# Substitutions in a minibinder against a phage tail completion protein

The target is a tail completion protein from an uncultured Caudovirales phage.

Target sequence: MTSQLDSILDAVEAMTVTGVTTVYRGSSLKDSAEIADIPMRIISAIGMSSARIQTKTLGGSGHVMMAEWTITDLALLRSAGMGLGLSDIAPSVEAYLGAYHDAVRSLSAPSWALIDLRCRAQVLEFPAASSRNYDAVVATLVFREINQ

Starting binder sequence: SSLRLTKEQIKEVFRKYFPKEAFYIFWLLFQATVLPDNEEEDPNIVTLSPEKLEELRDLMQSFAAATGGKAFKKLSDSEAVEAIIRDLREAAQ

All structures and binding outcomes here are computed, not measured.

## I25W/Q31K

I25W/Q31K: a far worse binder than the starting design, by prediction. Both positions lie in the binder's helix 2. I25 rests against the target's G26, L29 and I42. Q31 lies against the target's L124 and E125 and hydrogen-bonds to the E125 backbone, while its own backbone bonds to the target's Q122.

The variant cannot be placed on the target with confidence, so its contacts are unknown. Tryptophan may be too bulky, and lysine may be a poor substitute for the glutamine amide, but the two effects cannot be separated. The starting sequence remains the working design.

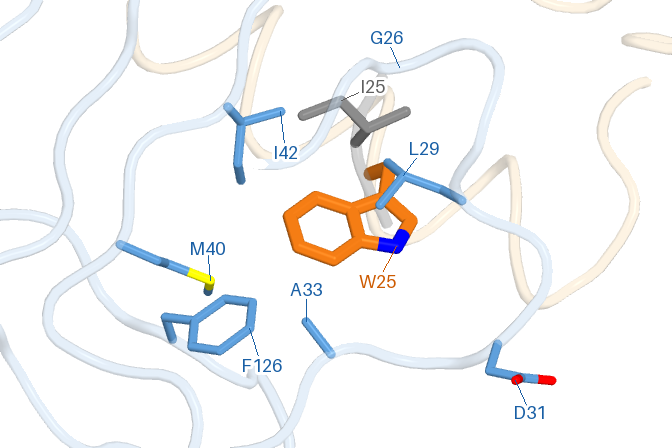
I25W near target residues including G26, L29 and I42, with the old side chain gray, the new one orange and the target's residues blue. Each close-up shows one of several predicted models, with close polar atoms joined by dashes; the description keeps to bonds found in a majority of the models.

## E21Q/S62W

For the E21Q/S62W variant, predicted binding is on par with that of the working design. In helix 2, E21 lies against the target's L29 and K30, whereas glutamine only grazes its A33 and E34. In helix 3, S62 touches the target's I46 and hydrogen-bonds to the backbone of I46 and G47. Tryptophan instead spreads over the target's S44, A45 and I46 and bonds to the A45 backbone.

Helix 2 also loses contacts with the target's G26, S44 and L124, and picks up A33. Gains and losses plausibly cancel, and neither substitution is kept.

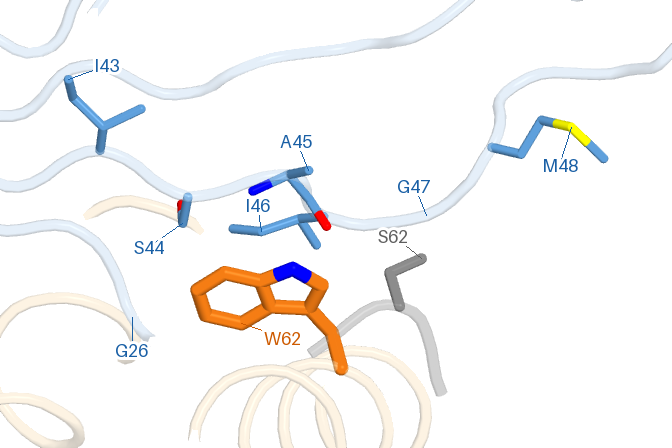
S62W beside the target's S44, A45, I46 and G47.

## W27K/P36L

The W27K/P36L complex is predicted to hold together far less tightly than that of the working design. W27, in helix 2, hydrogen-bonds to the target's E125 and covers its A128. P36, in the following loop, rests on the target's R120.

No reliable binding arrangement emerges. Lysine could in principle pair with the glutamate, but it lacks tryptophan's broad, rigid surface, and replacing proline may loosen the loop. Either could account for the loss, and both are dropped.

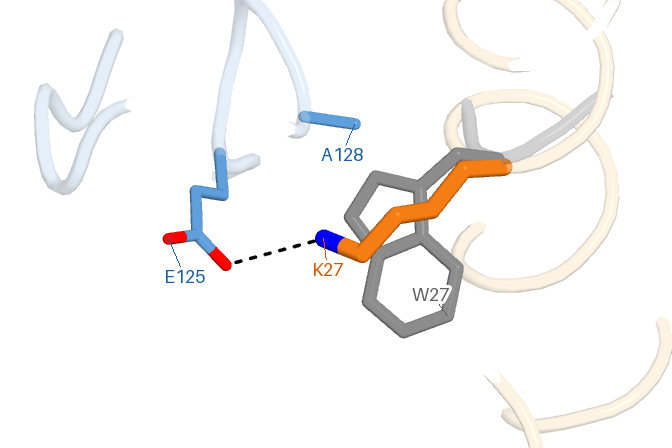
W27K with the target's E125 and A128.

## L28Y

L28Y: a far worse binder in the calculation. The binder's L28, in helix 2, sits against a hydrophobic patch formed by the target's L76, L124 and F126. With tyrosine there, the position of the binder becomes uncertain. This single substitution is responsible, probably because a large, flat ring fits poorly where branched leucine nestles. Leucine stays.

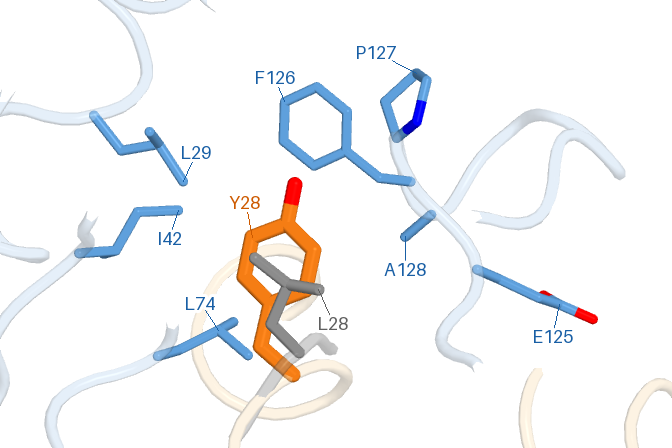
L28Y among target residues including I42, L74 and F126.

## K11L

The K11L variant is expected to bind about as well as the working design. K11, in helix 1, forms a salt bridge with the target's E125 and a hydrogen bond to its A128 backbone. Leucine can make neither and leans on the target's A129 instead. Elsewhere, the binder's T67 gains contact with the target's L29, while the binder's I25 loses G26 and L29.

The salt bridge therefore seems dispensable, perhaps because the new nonpolar contacts compensate. With no net gain, K11 is retained.

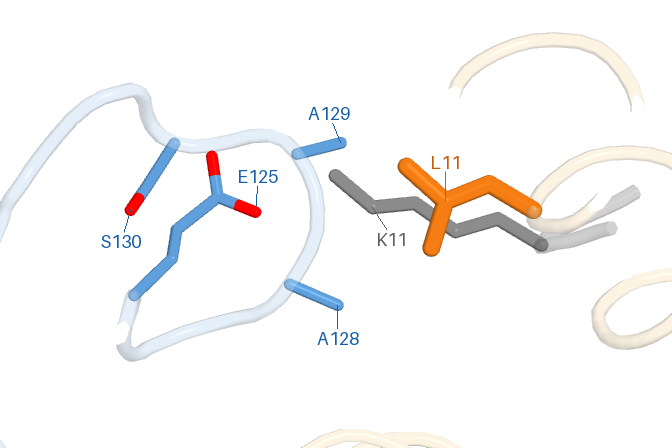
K11L near the target's E125, A128 and A129.

## Y24H

The Y24H complex is predicted to be tighter than that of the working design. Y24, in helix 2, lies against P127 and A128 in a target loop. Histidine keeps both contacts and adds a hydrogen bond to the A128 backbone. Its smaller ring carries a nitrogen that apparently reaches a partner the tyrosine hydroxyl does not, which is a likely source of the gain.

The binder's T67 also gains contact with the target's L29, while the binder's I25 loses that residue and the binder's L29 loses the target's I46. Y24H enters the working design.

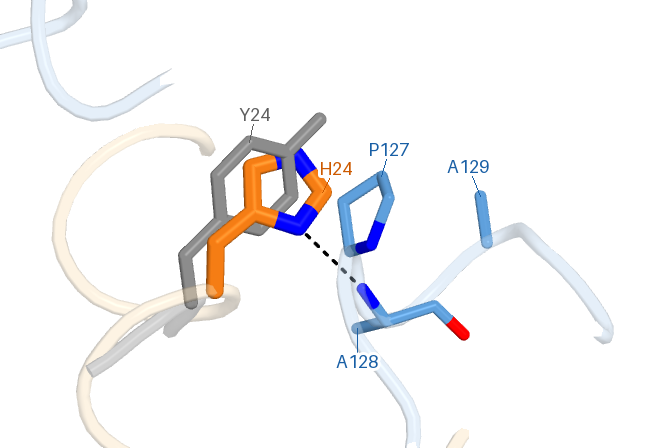
Y24H beside the target's P127, A128 and A129.

## N38Q/R86E

N38Q/R86E: a worse binder, as modelled. Neither binder position, 38 in a loop or 86 in helix 4, touches the target consistently before or after, so the contacts do not explain the result. The charge reversal or altered loop preferences might act indirectly. The pair is not kept.

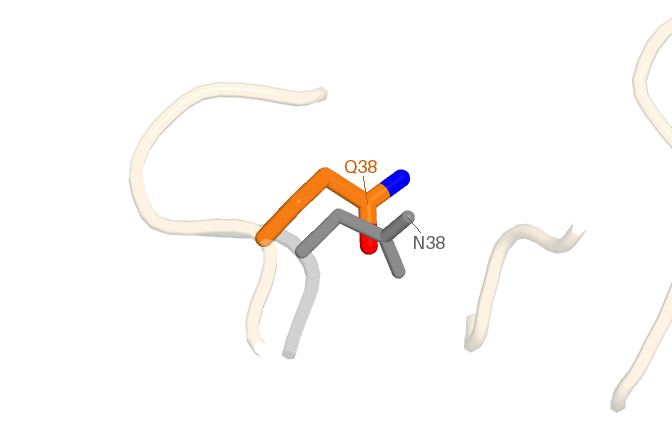
N38Q, with no target residue close enough to be drawn.

## F63Y

Computed binding of the F63Y variant is weaker than that of the working design. F63, in helix 3, rests against the target's L29. Tyrosine makes no lasting contact with the target, and the binder's nearby T67 loses its contact with the target's S27. In this setting the added hydroxyl appears to cost a hydrophobic contact without finding a polar partner. The working design is unchanged.

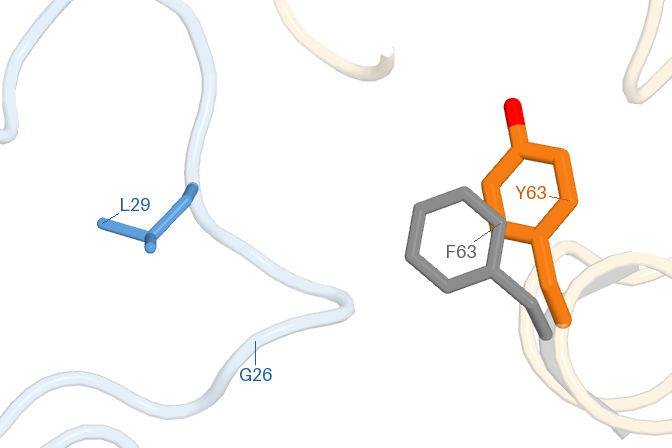
F63Y near the target's G26 and L29.

## K52L/F63Y

The K52L/F63Y complex is modelled as less tight than that of the working design. Position 52, in helix 3, has no persistent target contact as lysine or leucine. Y63 now touches the target's S27 in place of L29. Farther away, the backbone bond from the binder's Q31 to the target's Q122 disappears, as does the contact between the binder's P36 and the target's R120.

These distant losses suggest a shift in how the binder sits. K52L does not rescue the tyrosine, and neither is carried forward.

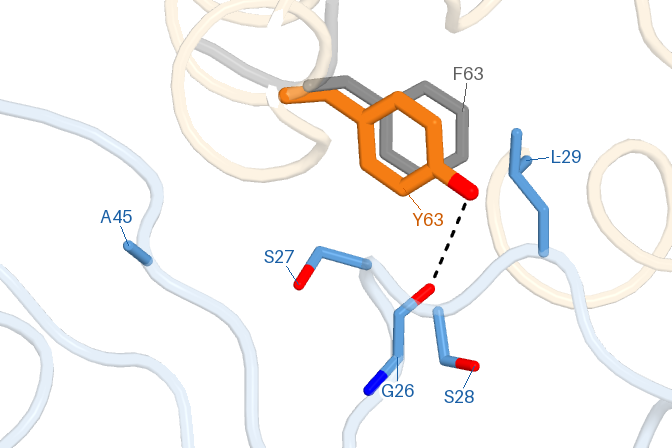
F63Y in the K52L/F63Y variant, near the target's G26, S27 and L29.

## Q31Y

Q31Y: a far worse binder, according to the prediction. No dependable complex is obtained, and this time position 31 is changed alone. Glutamine both lies along the target's L124 and E125 and bonds to the E125 backbone, and a rigid aromatic ring probably cannot reproduce that geometry. This makes Q31K a credible cause of the earlier I25W/Q31K loss, without clearing I25W. Glutamine stays.

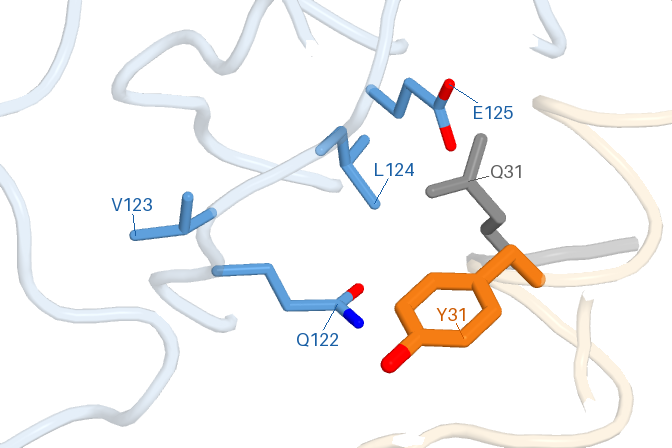
Q31Y alongside target residues Q122 to E125.

## I25V/Q31D

For I25V/Q31D, predicted binding is far weaker than that of the working design, and the binder's placement is again unresolved. Valine shortens the binder's I25, which at this stage touches the target's G26. Aspartate is shorter than Q31, lacks its amide hydrogen-bond donor and would bring a negative charge close to the target's E125.

Every replacement of Q31 accompanies a large loss, which points toward that position, although a contribution from I25V cannot be excluded. Both are discarded.

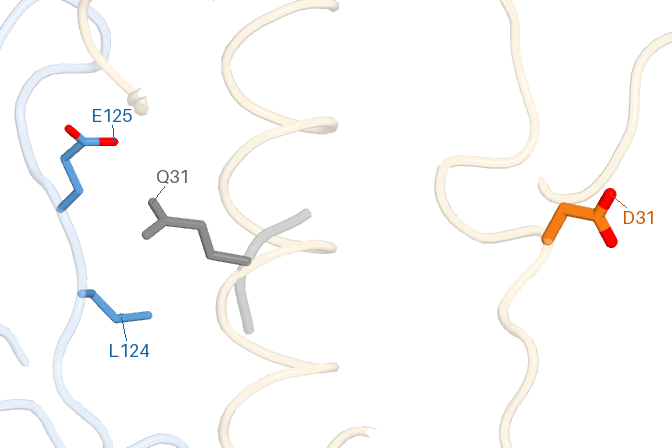
Q31D near the target's L124 and E125, with the variant laid onto the earlier design's pose.

## T67Y

The T67Y complex is expected to be less tight than that of the working design. T67, in helix 3, touches the target's S27 and L29. Tyrosine keeps S27, reaches G26 and hydrogen-bonds to its backbone, but gives up L29. The new bond evidently does not secure a gain, possibly because compact threonine fits better against the leucine. T67 is retained.

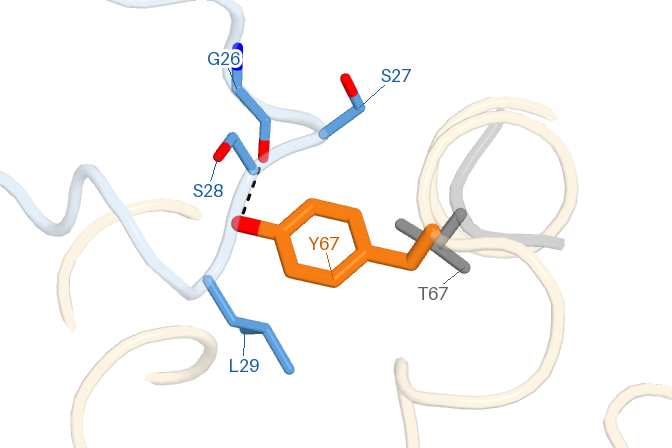
T67Y beside the target loop from G26 to L29.

## E21V/A22V

E21V/A22V: a worse binder, by computation. In the working design, E21 touches the target's L29 and D31, placing like charges close together. Valine removes that repulsion but contacts the target's E34 instead. Binder position 22 only brushes the target's L29 as either alanine or valine.

The binder also loses contacts from I25 to the target's G26 and from T67 to its L29, along with the bond from S62 to the I46 backbone. Adjacent valines, which favor helices less than the residues they replace, may distort this end of helix 2. Neither is kept.

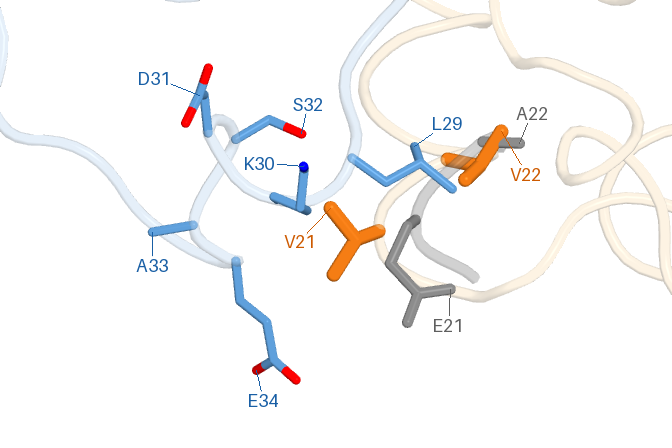
E21V/A22V beside target residues L29 to E34.

## A22L/L28F

The A22L/L28F variant is predicted to bind far more weakly than the working design, with no well-defined complex. Leucine enlarges a helix 2 residue that scarcely reaches the target's L29, while phenylalanine replaces the leucine against the target's L76, L124 and F126.

Phenylalanine has no hydroxyl, so the resemblance to L28Y suggests that ring size or shape is the problem. A22L is not tested alone and may contribute. Both are dropped.

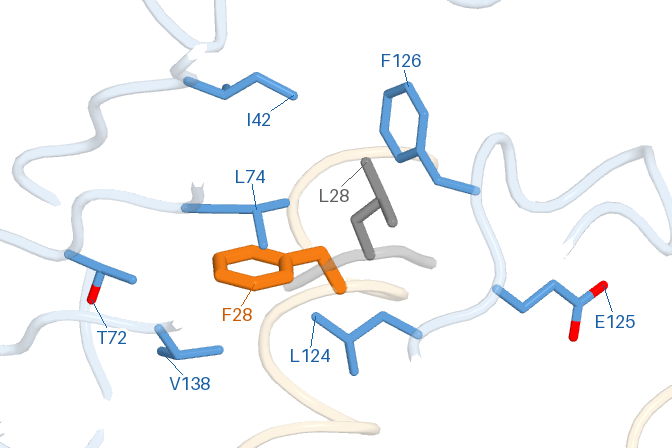
L28F among target residues including L74, L124, F126 and V138.

## P19I/F63Y

The P19I/F63Y complex is predicted to be tighter than that of the working design. P19, in the loop before helix 2, has no regular target contact, and isoleucine just reaches the target's L29. Y63 gives up phenylalanine's contact with L29 but now rests on the target's G26 and hydrogen-bonds to its backbone. The binder's K11 exchanges its bond to the target's A128 backbone for contact with A129.

F63Y is unfavorable alone and with K52L, so the gain depends on P19I being present. Replacing proline may let the binder settle so that the tyrosine finds a partner, but P19I alone is untested and could supply the benefit itself. Both are carried forward.

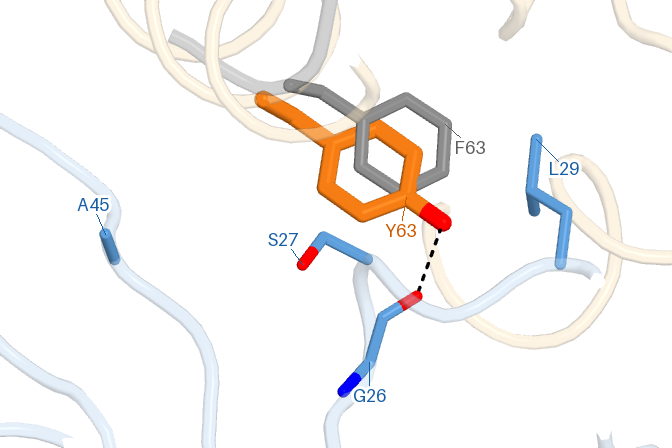
F63Y in the P19I/F63Y variant, near the target's G26, S27 and L29.

## The resulting design

The best design overall is P19I/Y24H/F63Y. It is predicted to bind far better than the starting design, and its interface is modelled with confidence.

Final binder sequence: SSLRLTKEQIKEVFRKYFIKEAFHIFWLLFQATVLPDNEEEDPNIVTLSPEKLEELRDLMQSYAAATGGKAFKKLSDSEAVEAIIRDLREAAQ

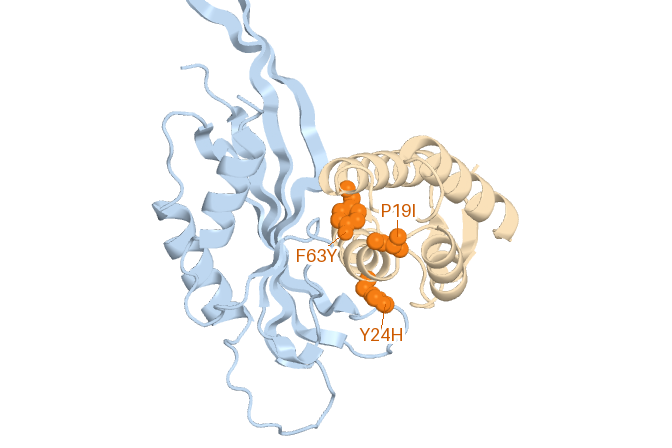
The final complex, with the target pale blue, the binder pale orange and the side chains that differ from the start as orange spheres.

## What the target wants from a binder

The predictions favor an interface carried by binder helix 2. The clearest preferences are leucine at 28, against the target's L74, L76, L124 and F126, and glutamine at 31, bonding to its E125 backbone. Histidine at 24 is favored for combining contact with the target's P127 and A128 with a backbone hydrogen bond. The binder's I25, W27 and P36 are prudent to keep, although they are changed only in pairs. Its L29, A32 and L59 supply further nonpolar contacts and remain untested.

In helix 3, the predictions favor threonine over tyrosine at 67, and tyrosine at 63 only alongside isoleucine at 19. Binder positions 11 and 62 appear more tolerant, accepting leucine and, together with E21Q, tryptophan respectively. The changes to avoid are aromatic rings at 28, the tested replacements of Q31 and paired valines at 21 and 22. An added hydrogen bond looks most dependable when the existing nonpolar contacts of that side chain survive.